# An antibody Fv against a copper A binding domain protein

An arginine on a β-strand is the landmark of this site, with a short proline–asparagine loop just before it and a mix of hydroxyl, acidic and nonpolar side chains nearby. It belongs to the target, a cytochrome oxidase subunit II copper A binding domain-containing protein from Pseudomonadota. All structures and outcomes here come from comparing computed models of the interface, and none is measured.

Target sequence: MHRRTMIALLAGSALGAARLAAETPAEIRISAKKFEFHPNRVTVKAGQPVMLVLTSEDRIHGFKMPDLGVRTDIVPGQETRVALLPTKPGSFTFFCDVFCGGGHEDMDGTLIVAA

Starting Fv, heavy and light chains: VH: QVQLVQSGAEVKKPGASVKVSCKASGYTFTSNWMHWVRQAPGQGLEWMGYIDPKNGHTKYNEKFKGKATMTSDTSASTAYMELSSLRSDDTAVYYCARENIVKGPGMDYWGQGTTVTVSS VL: DIVMTQSPSTLSASVGDRVTITCKASQSIDTALAWYQQKPGKAPKLLISDASSLQSGVPSRFSGSGSGTEFTLTISSLQPDDFATYFCQQGASYPSTFGQGTKLEIK

This is the structural model for those sequences.
């Protein structure tokens, strides 16, 4: 799976690998199923390296968090890992961008970056 | 100094709609979420949903999907909630309430409430 | 949805009493719980956030404790201004939900 999320968010390092190697990211697990993410409200601390570990309980879903430059598929039967180093306090919406049925429009959550 | 001032009481007939406003002052409007909470006469509190004024993202309690529409106008530091197809059981006090999401969950400032009465 | 159950529904007490109100969540909410006070005709007032964090301007006789599924609001020495209805609210998961309320009445 691609690690471009951390690189895009930091703007100065395409790979971000050195920061991840120096500090073990906290893992945060998010599961997807029609039509929800669990949890749908996730809090992390600014400056804390984080690994989102995404899984699907049913079918392929999208995971898009545009304000942090994140887009990936969540494929059933495997873990999809997204590395983050959020530096600005605030809220960042994530949502499923692969149509999955009648409840799809409400399949979203929020990453909260606390100071 | 943080203040939320809501629009005045409304009396409506069944089938009408109403738009309640909530004007915020004393803080950065786009840095905080605005929640809407209703309280029917003699009843407890019901969470209706929120809007994030930064990007317009909303989350609705399923009970109010199709009934409530939450919007905001960042240039006016004002949140709105529109209720459509009003019925007598929509009679309630409607509150706007601010959450400072980076400090943790909880609504630290509330508007004074807007009474909406729906009667024939 | 996470159901929040408060007990008792009504509590009669005298000035100077120590009172405790309990809120139980149907599943773990860690510490994502707020307590509110509401007087008749007024908006709710936030007393405690994050289970135990006292809001600025709230008297120190109010305290909160708990994590997971069981939470308490305690008033260590009841004052006349404290007769009101109290609500808990979970903010861990949407939809956010309130307890049904506890009315604290003068005995």
């Amino acid at each position: 799976m691609h690690r471009r999320t951390m690189i895009a968010l930091l703007a100065g390092s395409a790979l971000g690998a050195a920061r991840l190697a120096a500090e073990t990211p906290a893992e945060i697990r998010i599961s997807a199923k029609k039509f929800e993410f669990h949890p749908n409200r996730v809090t992390v601390k600014a400056g804390q390296p984080v690994m989102l570990v995404l899984t699907s309980e049913d079918r392929i879903h999208g995971f898009k968090m545009p304000d942090l430059g994140v887009r990936t598929d969540i494929v059933p039967g495997q873990e999809t890992r997204v590395a983050l180093l959020p530096t600005k306090p605030g809220s960042f919406t994530f949502f499923c961008d692969v149509f999955c049925g009648g409840g799809h429009e409400d399949m979203d959550g929020t990453l909260i970056v606390a100071a | 100094q943080v203040q939320l001032v809501q629009s005045g009481a409304e009396v409506k007939k069944p089938g009408a709609s109403v738009k309640v406003s909530c004007k915020a002052s004393g803080y950065t409007f786009t840095s905080n979420w605005m929640h809407w909470v209703r309280q029917a006469p003699g009843q407890g509190l019901e969470w209706m949903g929120y809007i994030d004024p930064k990007n317009g993202h909303t989350k609705y309690n399923e009970k109010f999907k199709g009934k409530a529409t939450m919007t905001s106008d960042t240039s006016a530091s004002t949140a709105y909630m529109e209720l459509s197809s009003l019925r007598s059981d929509d009679t309630a006090v409607y509150y706007c309430a601010r959450e400072n999401i980076v400090k943790g969950p909880g609504m630290d400032y509330w508007g004074q409430g807007t009474t909406v009465t729906v009667s024939s | 949805d996470i159901v929040m159950t408060q007990s008792p529904s009504t509590l009669s007490a005298s000035v100077g009493d120590r009172v405790t109100i309990t809120c139980k969540a149907s599943q773990s909410i860690d510490t994502a719980l707020a307590w509110y006070q509401q007087k008749p005709g007024k908006a709710p007032k936030l007393l405690i956030s994050d289970a135990s964090s006292l809001q600025s301007g709230v008297p120190s006789r109010f305290s909160g404790s708990g994590s997971g599924t069981e939470f308490t609001l305690t008033i260590s020495s009841l004052q006349p201004d404290d007769f009101a209805t109290y609500f808990c609210q979970q903010g861990a998961s949407y939809p956010s939900t309130f307890g049904q309320g506890t009315k604290l009445e003068i005995k």

Numbering is sequential along each chain and follows no antibody scheme. Binder residues are marked heavy or light. Each step is compared with the template, the best design up to that point.

At the start, heavy E99 and light Y94 meet target R41. Heavy W33 rests on target S91 and T110, CDR-H2 runs along the neighbouring strand surface, and CDR-H3 reaches target P89, I112 and A114.

## CDR-H2 beside target S91 and T93

Q: Is the heavy N55R variant going to bind the target worse?

A: Yes, it is predicted to bind worse. Heavy N55 only grazes target D67 and T93. Arginine could in principle pair with the aspartate, but the variant has no reliable modelled pose, so contacts cannot explain the loss. The starting design remains the template.

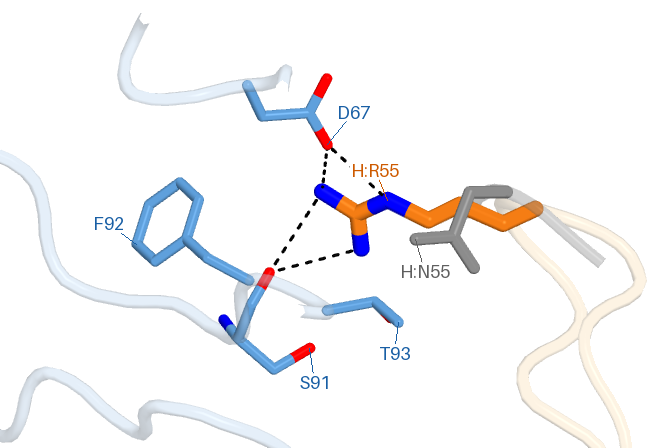
Heavy N55R is shown with the old side chain in gray, the new one in orange, and target D67, S91, F92 and T93 in blue. Dashes in these pictures mark polar contacts in a single prediction; only those that persist from model to model count as bonds in the text.

Q: What happens to binding when the binder carries heavy D52G + heavy N55F + light S93R?

A: Predicted binding deteriorates sharply. In the template, heavy D52 hydrogen-bonds to target S91, while heavy N55 and light S93 make only glancing contact. Glycine cannot supply that side-chain bond, which may contribute. However, the variant cannot be placed with confidence, and no substitution can be blamed alone. None is kept.

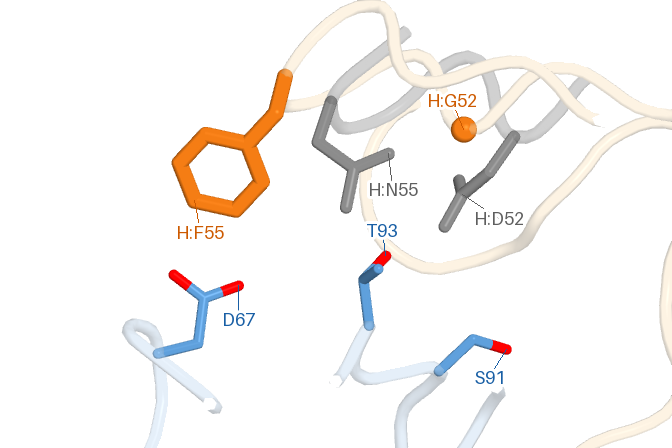
Heavy D52G + heavy N55F are shown beside target D67, S91 and T93.

## CDR-L3 at the target loop and CDR-H2 at target D108

Q: What does light S93N do to binding?

A: It enhances predicted binding. Light S93 hardly reaches target N40, whereas asparagine lies against target P39 and hydrogen-bonds to the N40 backbone. The longer polar side chain seems to close a gap that serine leaves open. Elsewhere, the light G91 backbone gains a hydrogen bond to target R41, and heavy W33 loses its bond to target S91. Light S93N enters the template.

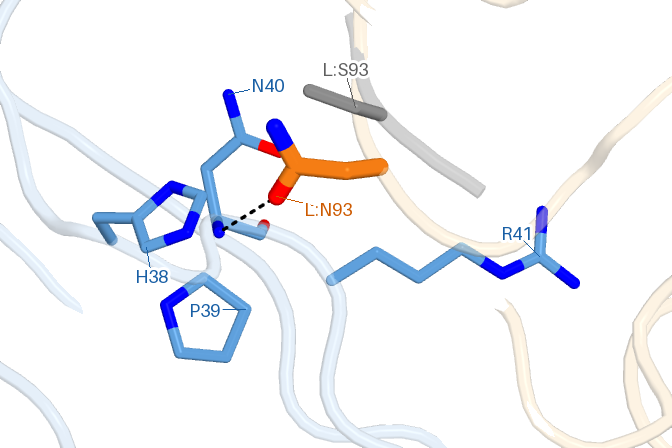
Light S93N is shown with target H38, P39, N40 and R41.

Q: If we make heavy H57W, do we lose affinity?

A: Yes, predicted affinity falls. Heavy H57 sits against target T93 and D108 and hydrogen-bonds to the latter, while tryptophan finds no lasting contact. Hydrogen bonds also disappear from heavy Y50 to target T110 and from heavy D52 and K54 to target S91, suggesting that the larger ring unsettles CDR-H2.

Light A92 gains backbone bonds with target N40 and R41, but heavy E62 comes close to the similarly charged target D106. The template keeps histidine.

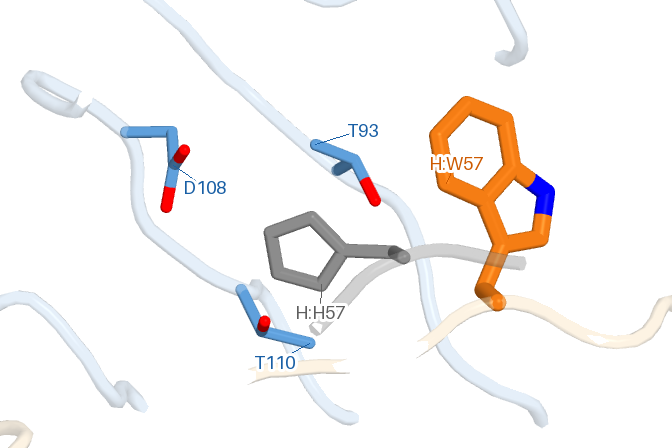
Heavy H57W is shown with target T93, D108 and T110.

Q: Is the light N93L variant going to bind the target worse?

A: Yes, weaker binding is predicted. Leucine touches target H38 and P39 but cannot make asparagine's hydrogen bond to the target N40 backbone. Heavy K54 also loses its bond to the target S91 backbone. Leucine's packing apparently does not repay these losses, and light N93 stays.

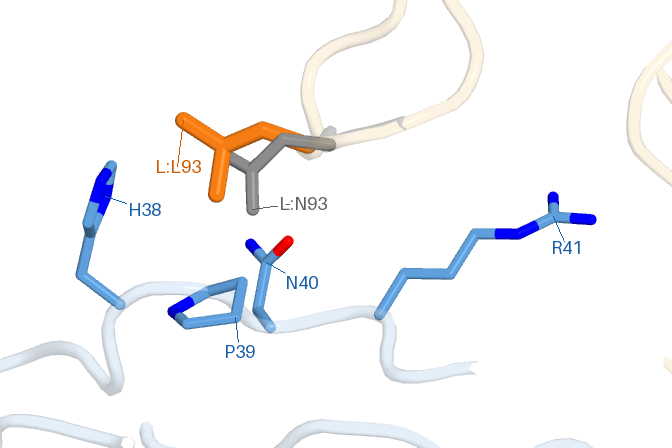
Light N93L is shown against target H38, P39, N40 and R41.

## Around target R41 and the neighbouring strands

Q: What happens to binding with heavy E99D + light N93S + light Y94F?

A: Binding is expected to deteriorate greatly. No dependable pose emerges, so only the old contacts offer clues. Aspartate shortens the heavy E99 side chain that forms a salt bridge with target R41. Phenylalanine removes the hydroxyl of light Y94, a residue that hydrogen-bonds to the same arginine, and serine reverses the earlier gain at light 93. Any of these could contribute, and the template is unchanged.

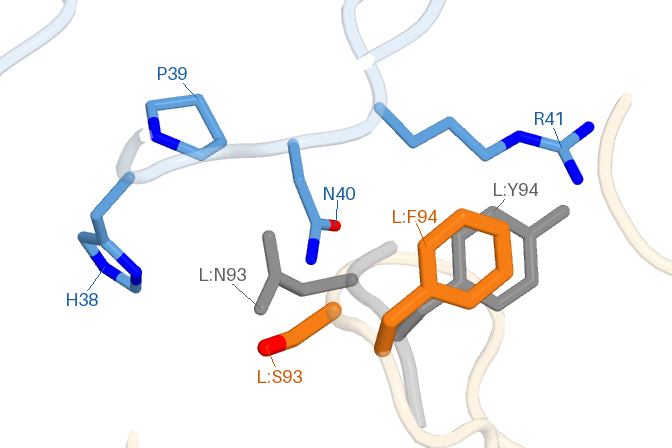
Light N93S + light Y94F are shown near target H38, P39, N40 and R41, with the variant laid onto the template's pose.

Q: What does heavy W33H + light A92T do to binding?

A: It enhances modelled binding, and the Fv shifts on the target. Like tryptophan, heavy H33 rests on target S91 and T110, and it adds a backbone hydrogen bond to S91. Light A92 only brushes target R41, whereas T92 pairs backbone to backbone with target N40 and R41.

In the new pose, heavy S31 makes a backbone bond with target S91. Heavy D52 switches its hydrogen bond from target S91 to T93 and approaches the like charge of target D67. Heavy Y50 loses its bond to target T110, as does heavy K59 to the target D108 backbone. The smaller ring may let CDR-H1 settle closer, though this step alone cannot separate the substitutions. Both join the template.

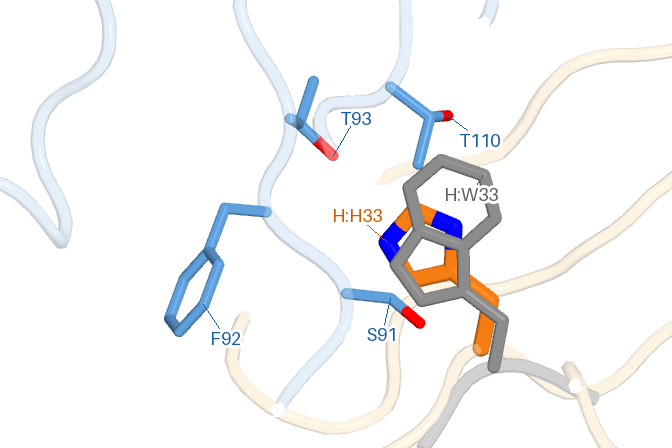
Heavy W33H is shown with target S91, F92, T93 and T110, with the old binder laid onto the new pose.

Q: If we make light Y94S, do we lose affinity?

A: Yes, computed affinity falls. Light Y94 spreads over target N40, R41 and T110 and hydrogen-bonds to R41 and T110. Serine retains only the backbone bond to N40, and light G91 loses its bond to target R41 as well. New contacts from heavy Y50 to target T110 and from heavy K54 to target F92 seem a poor exchange for the ring and its far-reaching hydroxyl. Tyrosine stays.

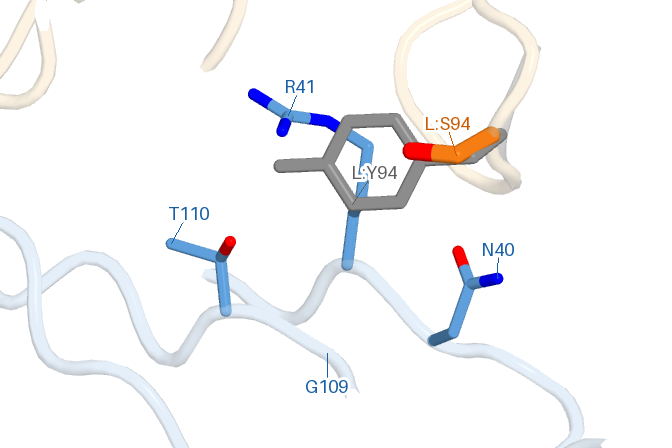
Light Y94S is shown with target N40, R41, G109 and T110.

Q: Is the heavy N55K + light A32S + light T92A variant going to bind worse?

A: Yes, it is predicted to bind far worse. Heavy K55 turns a marginal contact with target D67 into a salt bridge, and heavy K54 pairs with D67 too. Light 32 has no stable contact as either residue. Light A92 keeps the backbone bond with target R41 but drops the one with N40, and light N93 loses the hydrogen bond it makes to target H38 in this template.

A looser CDR-L3 may outweigh the added charge pairs, although the contacts do not fully explain so large a drop. The template stands.

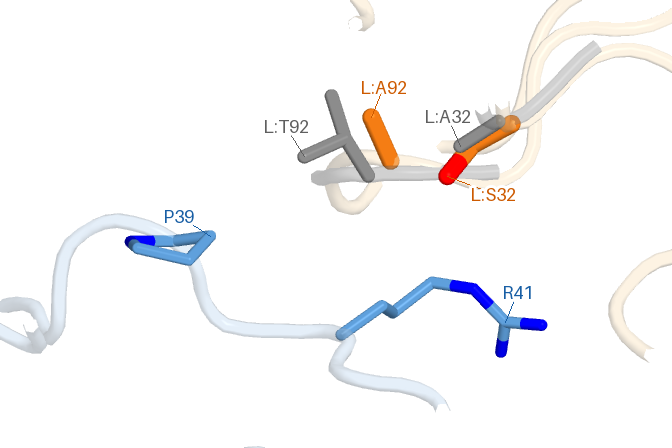
Light A32S + light T92A are shown with target P39 and R41.

Q: What happens to binding when the binder carries heavy H33W?

A: Predicted binding deteriorates steeply, and the pose moves again. Tryptophan covers target S91, T110 and I112, but the backbone bonds from heavy 33 and heavy S31 to target S91 vanish, along with the bond from heavy D52 to target T93. Heavy I101 gains contact with target I112, and light N93 with target F37 and P89, without making up the difference.

This step isolates heavy 33. Histidine is favored in these surroundings, plausibly because it permits the backbone pairing, and it remains in the template.

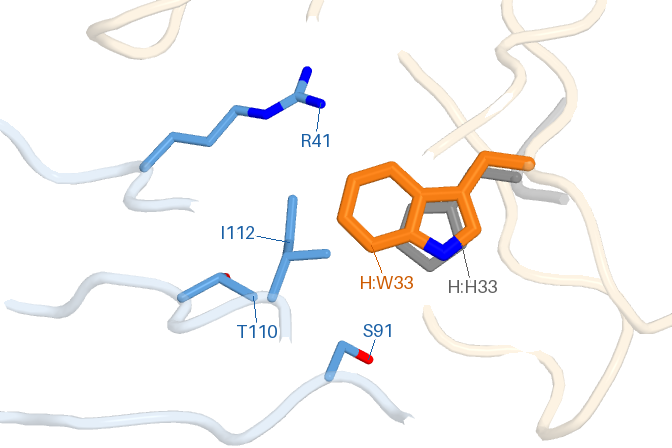
Heavy H33W is shown with target R41, S91, T110 and I112, with the old binder laid onto the new pose.

## CDR-H3 and the loops around it

Q: What does heavy E99N do to binding?

A: It severely impairs predicted binding. Heavy E99 forms a salt bridge with target R41 and leans on target I112. With the shorter, neutral asparagine, the complex has no trustworthy pose. The position probably needs charge and perhaps reach, which would also fit the poor result of the combination containing heavy E99D. Glutamate is retained.

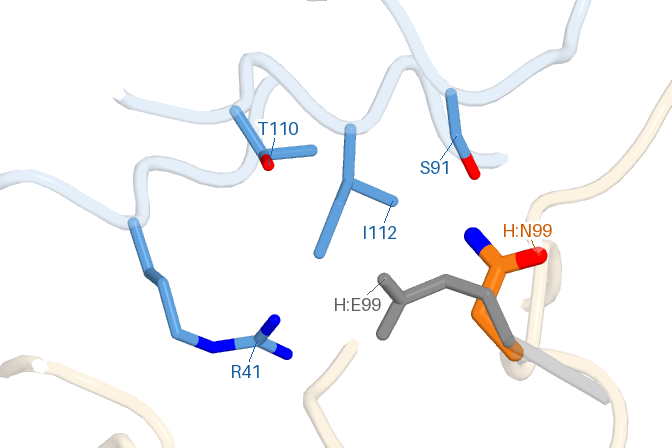
Heavy E99N is shown near target R41, S91, T110 and I112, with the variant laid onto the template's pose.

Q: If we make heavy V102I + light T92P + light N93Y, do we lose affinity?

A: Yes, modelled affinity falls a long way. Heavy 102 skims target A114 and A115 before and after. Light P92 preserves the backbone bonds with target N40 and R41, and light Y93 keeps a hydrogen bond to target H38 while adding packing against H38 and P39. These contacts do not account for the loss. Nothing is carried forward.

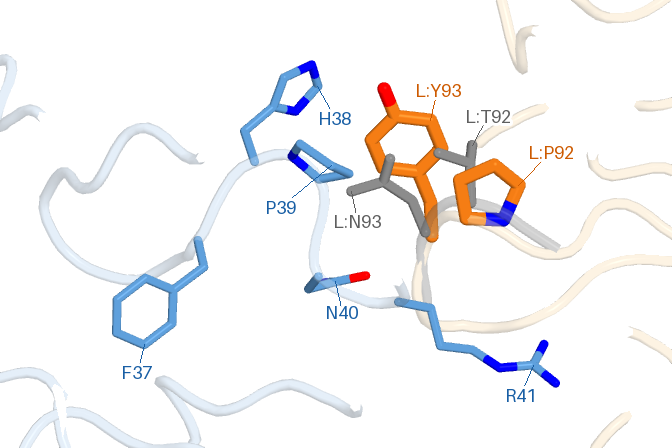
Light T92P + light N93Y are shown along target F37, H38, P39, N40 and R41.

Q: Is the heavy D52L + heavy V102Y variant going to bind worse?

A: Yes, much weaker binding is expected. Heavy L52 touches target S91 and removes the charge conflict with target D67, but gives up the hydrogen bond to target T93. Heavy Y102 rests on target A115, which valine scarcely reaches.

Contacts are lost from heavy K54 to target D67 and from heavy I101 to target P89. Heavy Y50 replaces light Y94 as a hydrogen-bond partner of target T110, and light N93 gains contact with target F37 and P89. Either substitution could drive this rearrangement, and neither is kept.

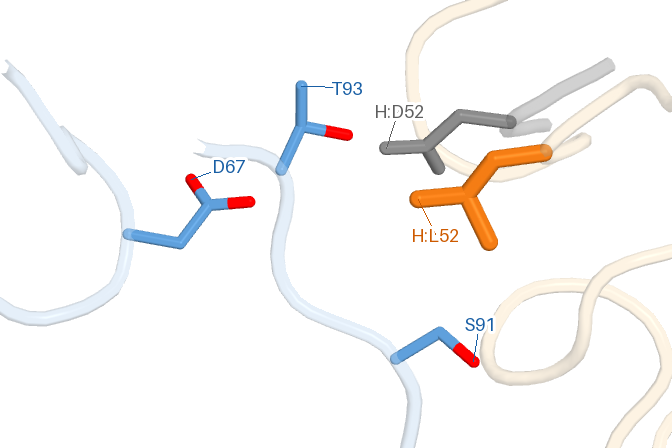
Heavy D52L is shown with target D67, S91 and T93.

## CDR-L3 and its heavy-chain partners

Q: What happens to binding with heavy H33W + light G91F + light N93M?

A: Binding is predicted to improve, with a shift in pose. Light F91 lies against target R41, replacing glycine's backbone hydrogen bond. Light M93 trades a hydrogen bond to target H38 for packing along target E36, H38, P39 and N40. Heavy W33 still covers target S91 and T110, but the CDR-H1 backbone bonds to S91 are lost, and heavy D52 leaves target T93 and D67.

Heavy I101 now meets target I112, heavy V102 meets target P89, and light Q27 hydrogen-bonds to target H38. Since heavy H33W alone is strongly unfavorable, one or both light substitutions presumably compensate, perhaps through broader packing. All three enter the template.

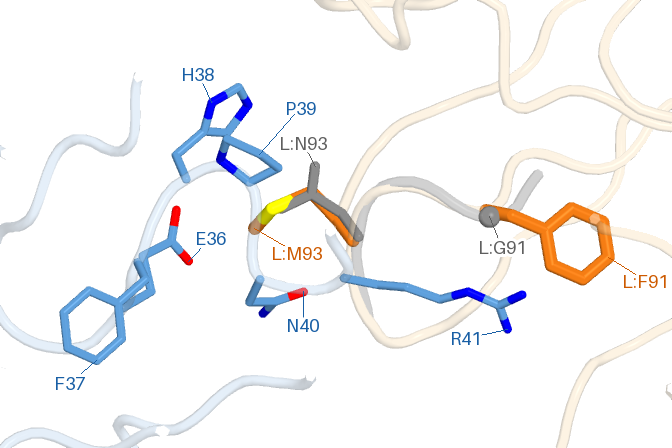
Light G91F + light N93M are shown along the target stretch from E36 to R41.

Q: What does heavy V102W + light T92L + light M93T do to binding?

A: It impairs computed binding. Heavy W102 lies on target G90 and I112, giving up valine's contact with target P89 and its backbone bond with target A115. Light L92 keeps the backbone bonds and adds contact with target P39. Light T93 hydrogen-bonds to target H38 and touches N40, covering less than methionine.

Light Q27 and F91 also part from target H38 and R41 respectively, although heavy K59 gains bonds to the backbone of target D106 and D108. Reduced light-chain packing is a plausible cause, but no substitution is isolated. The template is unchanged.

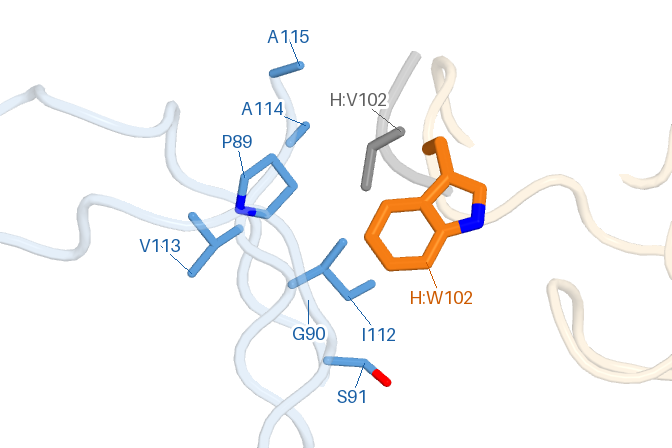
Heavy V102W is shown with target residues including P89, G90, I112 and A115.

## The whole interface

The best design overall carries light G91F + light A92T + light S93M relative to the start, with the heavy chain back at its starting sequence. It is predicted to bind far better than the start, and its interface is modelled with confidence.

Final sequence: VH: QVQLVQSGAEVKKPGASVKVSCKASGYTFTSNWMHWVRQAPGQGLEWMGYIDPKNGHTKYNEKFKGKATMTSDTSASTAYMELSSLRSDDTAVYYCARENIVKGPGMDYWGQGTTVTVSS VL: DIVMTQSPSTLSASVGDRVTITCKASQSIDTALAWYQQKPGKAPKLLISDASSLQSGVPSRFSGSGSGTEFTLTISSLQPDDFATYFCQQFTMYPSTFGQGTKLEIK

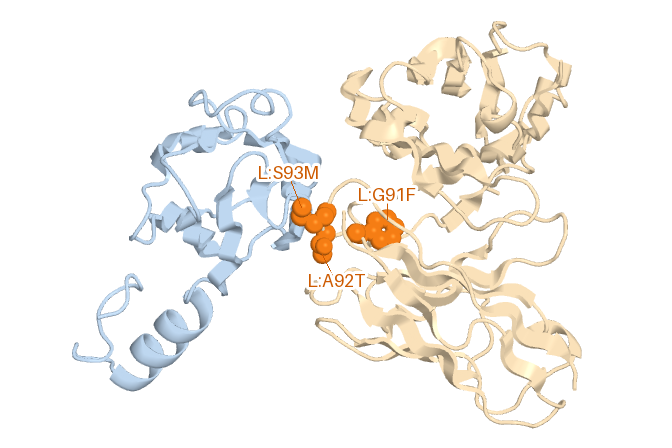
The final complex is shown with the target in pale blue, the binder in pale orange, and side chains that differ from the start as orange spheres.

## What this target wants from a binder

The predictions favor surrounding target R41 with glutamate at heavy 99 for the salt bridge and tyrosine at light 94 to span target N40, R41 and T110. Beside these, they favor a combination of aromatic light F91 against the arginine, light T92 with its backbone paired to the target's, and long, flexible light M93 along target E36 to N40. Asparagine at light 93 also outranks serine and leucine in direct comparisons.

On target S91 and T110, the preferred ring at heavy 33 depends on context: histidine is favored alongside light G91 and N93, while tryptophan serves alongside light F91 and M93. In the best model, nonpolar heavy I101 and V102 cover target I112 and P89, and heavy K59 and K65 pair with target D108 and D106.

The predictions argue against a short, neutral residue at heavy 99, a small one at light 94, tryptophan at heavy 57 and arginine at heavy 55. Replacing heavy D52 or enlarging heavy V102 also fares poorly, though each is tried only in combination. Added salt bridges to target D67 are no guarantee of better predicted binding.